# Fitting a helical minibinder to a β-sheet on NimA

An exposed β-sheet poses a mixed chemical problem. Nonpolar side chains lie beside charges and backbone polar groups, so a binder must cover the greasy patches while compensating any polar group it strips of water. Here the sheet belongs to the Streptomyces nitroimidazole reductase NimA, of the pyridoxamine 5'-phosphate oxidase superfamily.

Target sequence: MYRNDGFRELARQECLRLLAEVPVGRIVHTRQALPAVLPVNFCLDDDSAVLLRTAADSELAHAVDGSVVAFEADQVDAAAHSGWSVVVTGSAMVITDAAEHERLVRTGPLSWVPSPSEVFIRIEPELVTGRELVGGRSLYGLHIPS

Starting minibinder, 92 residues: GRSLSEDDEEQARRKLKLLDRLRRQAKKKFGDDLDLDDLFDRVRSRLPEFSDRESTAILLALQALVSSPKKERREGYNRAKEQFDRLERAAQ

In silico complex, binder last:
Amino acid sequence: MYRNDGFRELARQECLRLLAEVPVGRIVHTRQALPAVLPVNFCLDDDSAVLLRTAADSELAHAVDGSVVAFEADQVDAAAHSGWSVVVTGSAMVITDAAEHERLVRTGPLSWVPSPSEVFIRIEPELVTGRELVGGRSLYGLHIPS
Amino acid sequence: GRSLSEDDEEQARRKLKLLDRLRRQAKKKFGDDLDLDDLFDRVRSRLPEFSDRESTAILLALQALVSSPKKERREGYNRAKEQFDRLERAAQ
């Protein structure tokens, strides 16, 4: 096994900061005892919870309401061989309060595909883990013995 | 800044908070069940020592159990227990 793989583990606050830099992640949940993965628009709220904005396709909302889910976001710079990945594990809740829904329409994550009806889901960031691929090791400058 | 030991303790508390939520959901849905109580007790005793990846895996398996129809409770229990047993063996 390799002794130095170039990955650094990220602290919780660093992970939350990085999540704010991207607008899309993947919600991972259980559907009929199997993992299901769906790309979604998101942002963080003032308490650093993950807020999802999706079309009013109630299948996702019904599948995750009250459930423990995972959420992943990342950013990769292929040219620099660097990037990060963050996984949030926590409880998901569908926002059903009409006043809160109206507020989130104005202040929540942007919708890239406009819809006449939208659903907001909030994921509590209970476990937050992340890894960074540090670009300090250059493949151009290192010649690994054959 | 916080020490790595303090961060580990905080993460363990967060894992147990998620487990306790799942246990309450299981009790609400299935009622008193000695096999489930035993499984949750065993998971609670080992979860702080599991890696974050292992912790996410067992927590999602327990969520799948809780989401199963009541008539499939035995099958869901068996799958979650098998997952936990594998993780426990790998830690030894």

All structures and binding outcomes here are computed, and none has been tested by experiment. Each mutant is made from, and compared with, the incumbent, the best design so far.

## R14→H and L22→S

Q: In binder helix 1, R14 rests against target E126 and the like-charged R12, while L22 covers target V68. Do R14→H and L22→S together affect binding?

A: They seem to: predicted binding weakens greatly, and no reliable bound arrangement emerges. Losing arginine's reach or leucine's nonpolar surface could be responsible, but the effects cannot be separated.

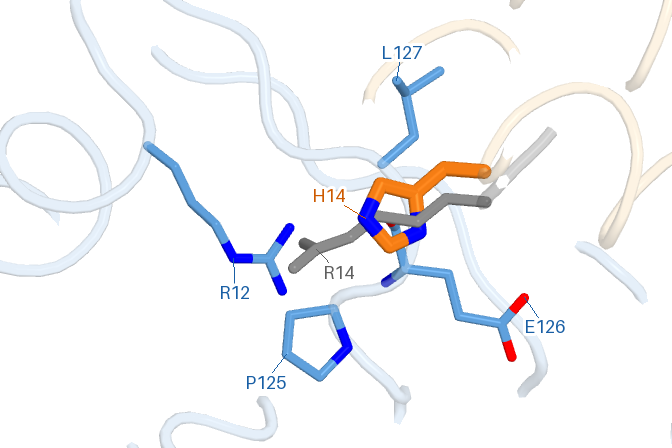
R14→H, with the old side chain in gray, the new one in orange, and target R12, P125, E126 and L127 in blue. Dashes in these pictures mark polar contacts in a single prediction; the discussion ignores those that don't recur across predictions.

## A64→V

Q: A64, in binder helix 3, sits against target T30. Imagine a mutant differing only by A64→V. How would its affinity compare?

A: Its predicted affinity is lower than the incumbent's, and its placement is uncertain. Valine branches close to the backbone, which may suit this helical position less well than alanine.

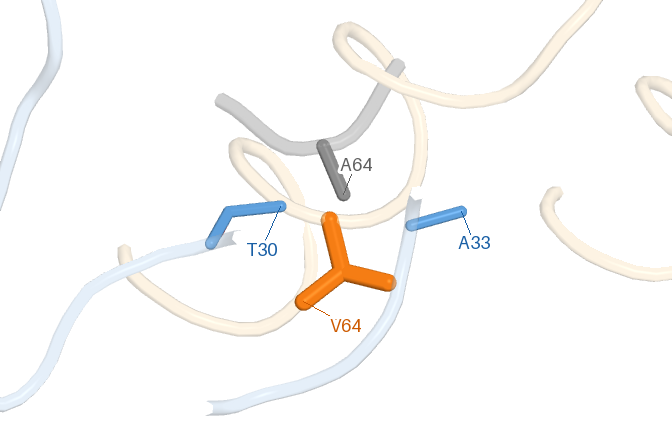
A64→V beside target T30 and A33.

## D7→R

Q: D7, in binder helix 1, has no lasting contact with the target. Is D7→R predicted to be an improvement?

A: Yes, it is a predicted improvement, and D7→R is carried forward. Arginine makes no lasting contact either, so its contacts do not explain the gain.

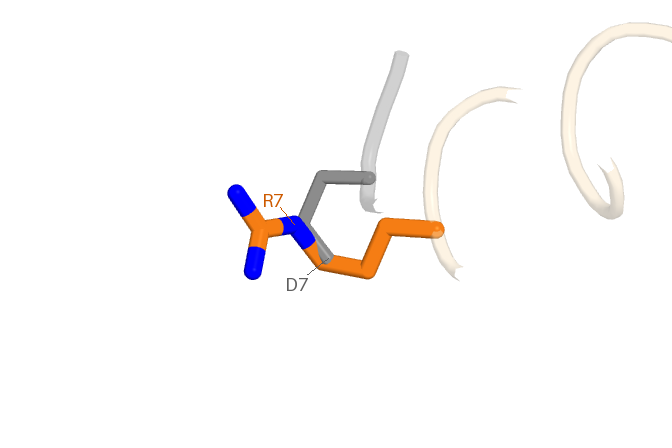
D7→R, with no target residue near enough to be drawn.

## R53→E and A64→L

Q: In the incumbent's helix 3, R53 hydrogen-bonds to target Y2, forms a salt bridge with target E9 and lies against the like-charged target R131. Binder A64 touches target T30. Do R53→E and A64→L affect binding?

A: Apparently so: modelled binding weakens. E53 pairs with target R131, L64 reaches target T30, A33 and L34, and binder S67 now touches T30 too. These additions may not repay the lost links to Y2 and E9, though neither substitution is tested alone.

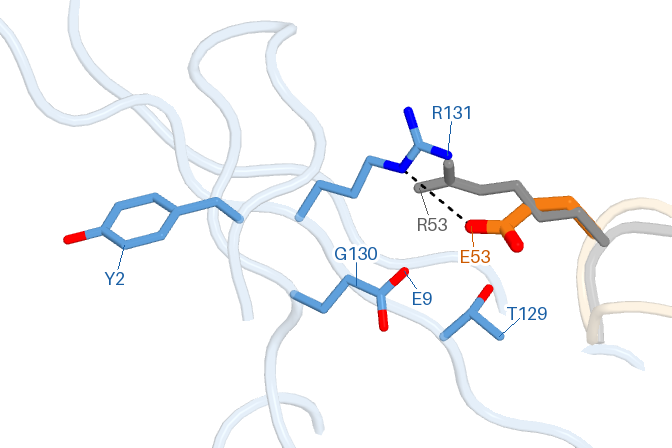
R53→E among target Y2, E9, T129, G130 and R131.

## Q25→E

Q: Q25, in binder helix 1, hydrogen-bonds to the backbone of target G66. How would affinity compare with only Q25→E changed?

A: Expected affinity is lower. E25 just grazes G66, and binder L60 loses contact with target V68. The likely reason is that glutamate, despite its similar shape, cannot donate a hydrogen bond to a backbone carbonyl.

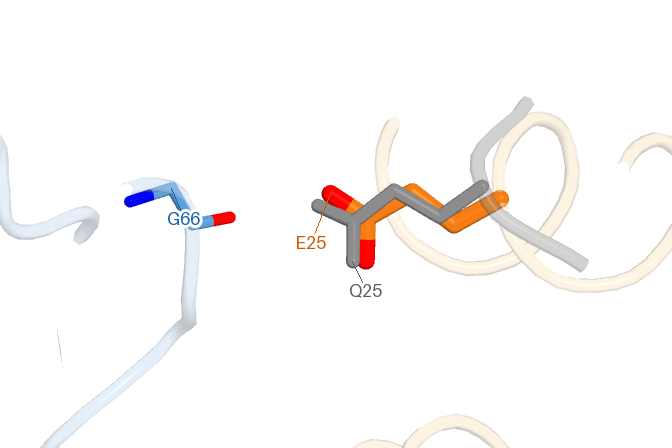
Q25→E next to target G66.

## Q63→T

Q: Q63, in binder helix 3, lies over target S67 and V68 and hydrogen-bonds to the V68 backbone. Does Q63→T improve on the incumbent?

A: No, it is predicted to be a large step backward, with no dependable docking position. Threonine is probably too short to reach the backbone that glutamine engages.

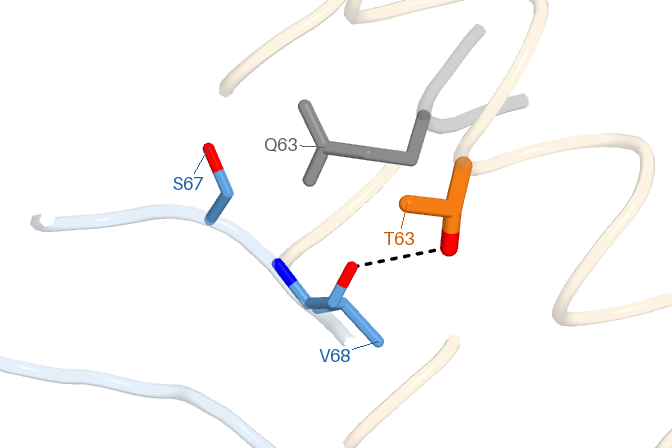
Q63→T with target S67 and V68.

## Q11→V

Q: Q11, in binder helix 1, leans on target L127. Does Q11→V affect binding?

A: It seems to: computed binding weakens. V11 only brushes L127, and binder L60 slips off target V68. Valine may lack the reach to benefit from the nearby leucine, and it is also a poorer helix former.

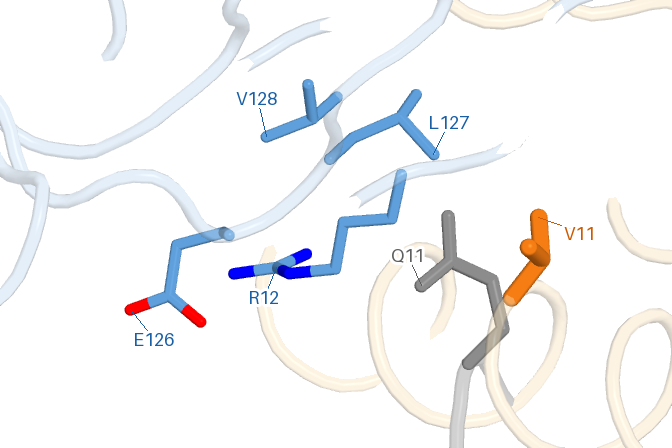
Q11→V near target R12, E126, L127 and V128.

## R14→L and A64→T

Q: Binder R14 meets target E126 close to target R12, and binder A64 meets target T30. Imagine both R14→L and A64→T. How would affinity compare?

A: Predicted affinity is far lower, and the mutant cannot be placed with confidence. Leucine removes a positive charge beside an acid, while threonine adds a β-branch to a helix. Either could contribute.

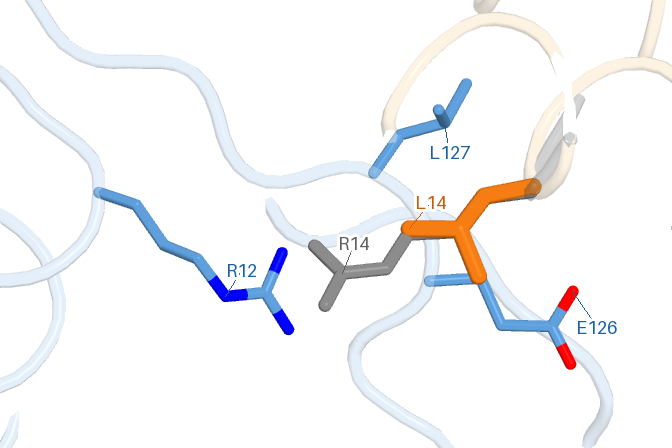
R14→L beside target R12, E126 and L127.

## T56→V

Q: T56, in binder helix 3, both touches and hydrogen-bonds to target T89. Is T56→V an improvement?

A: No, the prediction is a major setback. V56 still touches T89, but the hydrogen bond is gone, as is the contact between binder L60 and target V68. Since valine nearly matches threonine in shape, the hydroxyl appears to be what matters.

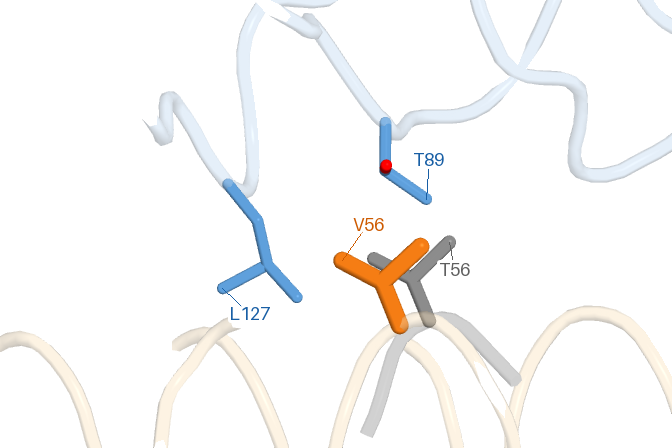
T56→V with target T89 and L127.

## D52→N

Q: D52, in binder helix 3, rests on target T129. Does D52→N affect binding?

A: It seems to: predicted binding improves, and D52→N joins D7→R in the incumbent. N52 contacts target L127 and T129 and hydrogen-bonds to the backbone of target V128, while binder R53 also settles against T129. A neutral amide is probably easier to bury here than a carboxylate, and it can donate a hydrogen bond.

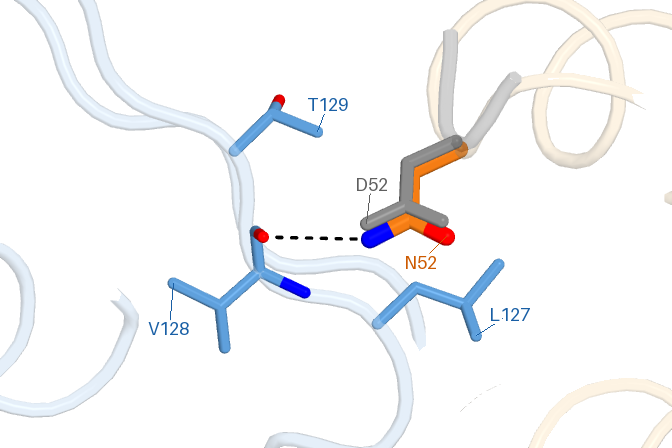
D52→N alongside target L127, V128 and T129.

## S67→Q

Q: The binder's own S67, in helix 3, has no persistent target contact in the incumbent. How would affinity compare after S67→Q?

A: Predicted affinity is roughly unchanged, so serine stays. Q67 touches target T30 and hydrogen-bonds to its backbone. The cost of ordering and dehydrating a flexible side chain may cancel that benefit.

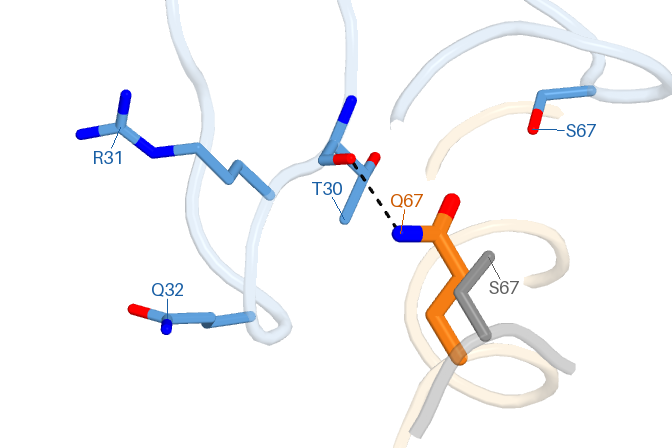
Binder S67→Q near target T30, R31, Q32 and S67.

## L59→V

Q: L59, in binder helix 3, makes only glancing contact with target L127. Does L59→V improve on the incumbent?

A: No, it is predicted to be much worse, and its bound position is unresolved. So faint a contact does not explain the loss. Leucine may instead support the helix or the binder's internal packing.

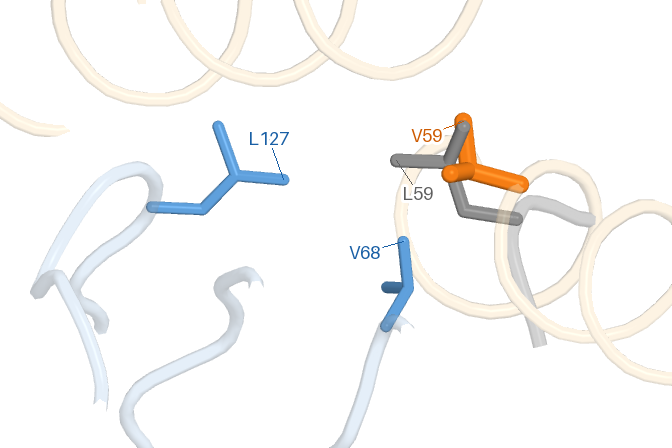
L59→V, overlaid on the incumbent's pose, with target V68 and L127.

## Q63→W and A64→L

Q: Binder Q63 contacts target S67 and V68, bonding to the latter's backbone, and binder A64 touches target T30. Do Q63→W and A64→L affect binding?

A: They appear to: modelled binding weakens sharply, and no convincing complex forms. L64 is compatible with a bound pose in the earlier R53→E mutant, so suspicion leans toward the bulky tryptophan and the lost amide, though this pair cannot establish that.

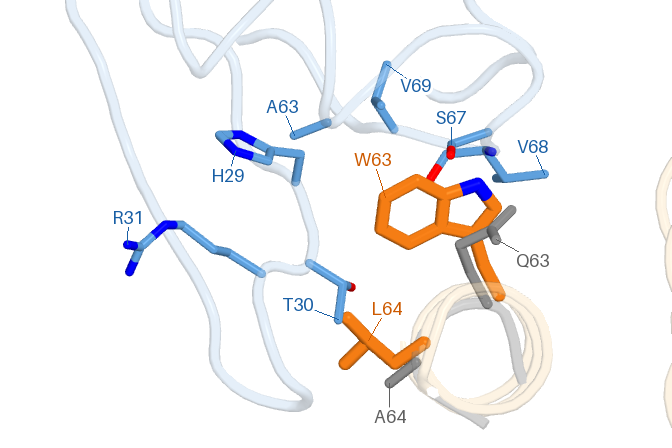
Q63→W and A64→L, overlaid on the incumbent's pose, near target residues including T30, S67, V68 and V69.

## N52→H

Q: Binder N52 touches target L127 and T129 and bonds to the target V128 backbone. Imagine changing only N52→H. How would affinity compare?

A: Computed affinity is far lower. H52 keeps those contacts, but neighboring binder R53 loses its salt bridge to target E9 and its packing against target T129 and R131. The larger ring may satisfy its own site while displacing its neighbor.

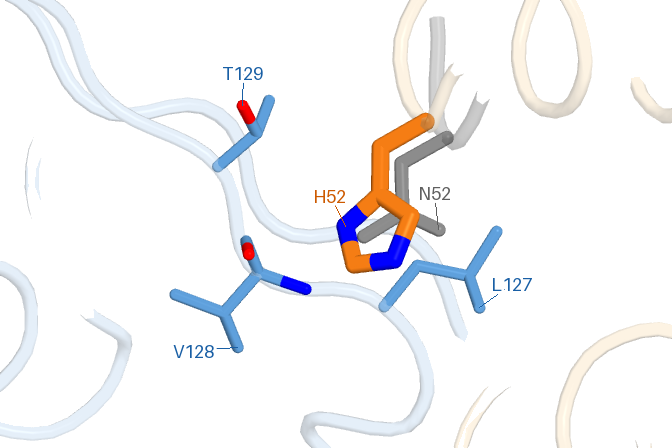
N52→H alongside target L127, V128 and T129.

## R14→K

Q: Binder R14 lies against target E126, near the positive target R12. Is R14→K an improvement?

A: No, it is a predicted step backward. K14 has the same neighbors and charge, so the contacts offer no explanation. Arginine's broad guanidinium group may simply fit this surface better.

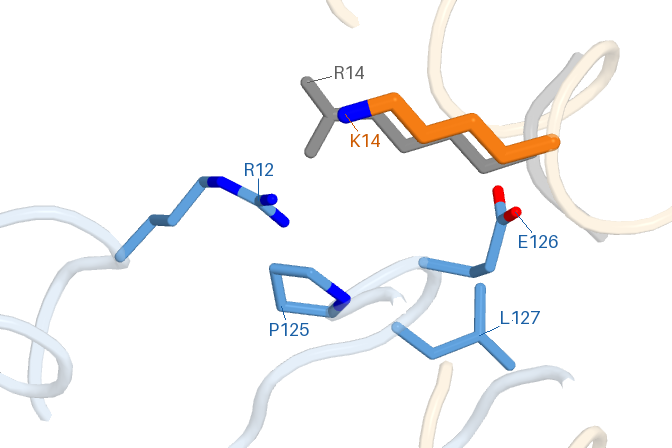
R14→K with target R12, P125, E126 and L127.

## R14→Q and K71→D

Q: Binder R14 touches target E126 near target R12, whereas K71, in a binder loop, has no stable target contact. Do R14→Q and K71→D affect binding?

A: They seem to: predicted binding falls steeply. Q14 still touches E126 and removes the like-charge pairing with R12, D71 remains unengaged, and binder N52 loses contact with target T129. Making the binder more negative may hurt, but neither substitution can be blamed alone.

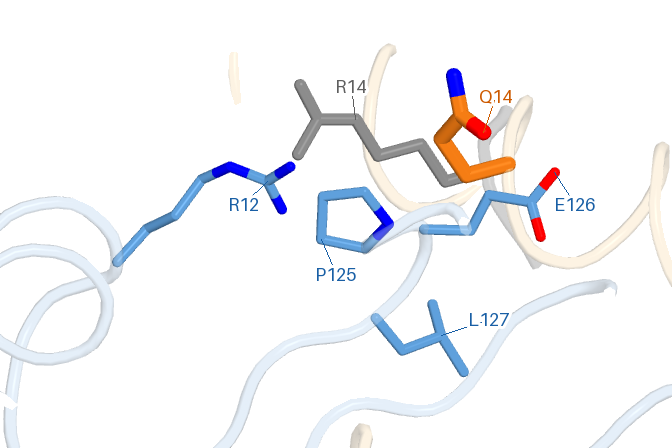
R14→Q with target R12, P125, E126 and L127.

## R21→Y

Q: R21, in binder helix 1, rests on target S91. How would a mutant with just R21→Y compare in affinity?

A: Expected affinity is comparable, and arginine stays. Y21 covers target G66, V68 and S91 and hydrogen-bonds to the G66 backbone. Binder R14 gains a salt bridge to target E126 and binder L18 reaches target T89, but binder N52 leaves target T129. The gains and the loss may offset each other.

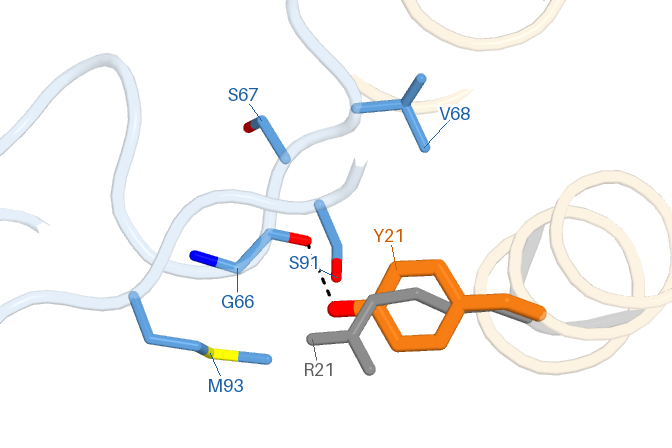
R21→Y among target G66, S67, V68, S91 and M93.

## L60→Q

Q: L60, in binder helix 3, nestles against target V68 and V69. Does L60→Q improve on the incumbent?

A: No, it is predicted to bind less well. Q60 merely skims target V28, T30 and A70. A polar amide is probably a poor replacement for leucine on this nonpolar patch.

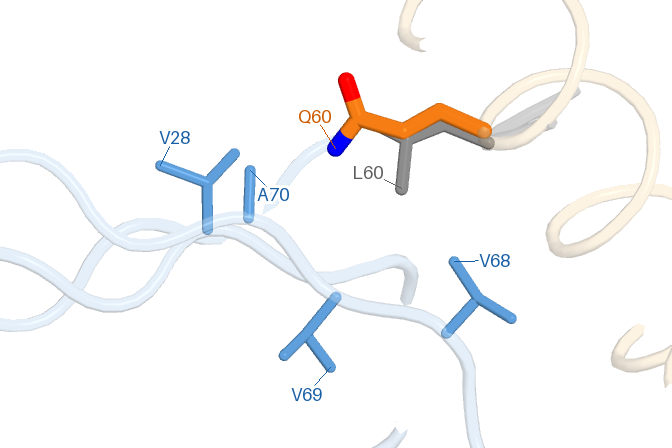
L60→Q near target V28, V68, V69 and A70.

## Q11→N and D41→S

Q: In the current incumbent, neither Q11 in helix 1 nor D41 in helix 2 holds a steady contact with the target. Do Q11→N and D41→S affect binding?

A: They seem to: predicted binding improves, and both are kept. N11 lightly brushes target L127, and S41 has no regular target partner. These contacts do not account for the gain, and neither substitution can take the credit alone.

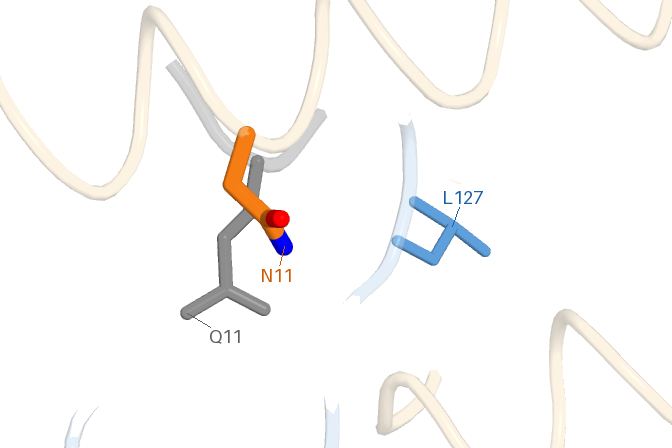
Q11→N beside target L127.

## The resulting design and what this target wants

The best design overall carries D7→R, Q11→N, D41→S and D52→N. It is predicted to bind far better than the starting design, and its interface is modelled with confidence.

Final sequence: GRSLSERDEENARRKLKLLDRLRRQAKKKFGDDLDLDDLFSRVRSRLPEFSNRESTAILLALQALVSSPKKERREGYNRAKEQFDRLERAAQ

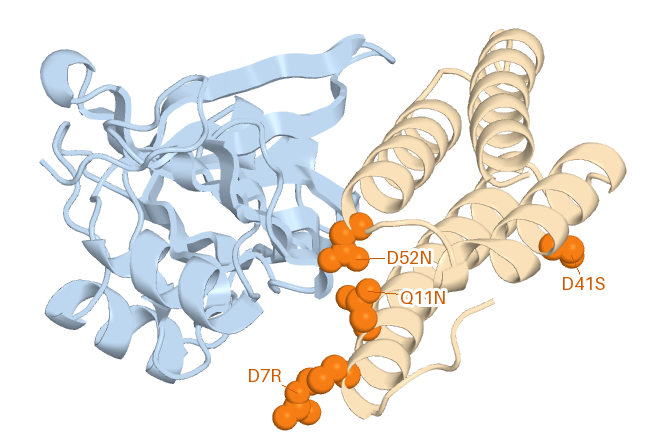
The whole final complex, with the target in pale blue, the binder in pale orange, and side chains that differ from the start as orange spheres.

The predictions favor nonpolar packing combined with well-placed, neutral hydrogen-bonding groups. In binder helix 3, that means leucine at 60 against target V68 and V69, a threonine hydroxyl at 56 for target T89, and the amides of N52 and Q63 for the target backbone at V128 and V68. Binder R53 adds a salt bridge to target E9. Leucine at 59 and alanine at 64 are each preferred to valine.

In binder helix 1, the predictions favor arginine at 14 against target E126, despite the nearby target R12, and glutamine at 25 for the target G66 backbone. Binder K15 and L18 cover target L127, binder K17 pairs with target E126, and binder L22 covers target V68, although none of these is varied alone. Binder position 21 accepts arginine or tyrosine against target S91.

The predictions disfavor acids in place of the binder's amides at 25 and 52, histidine at 52, a shorter side chain at 63, loss of the hydroxyl at 56 and a polar amide at 60. They also caution against judging by contacts alone, since added contacts can leave expected affinity unchanged, and residues that scarcely meet the target can shift it in either direction.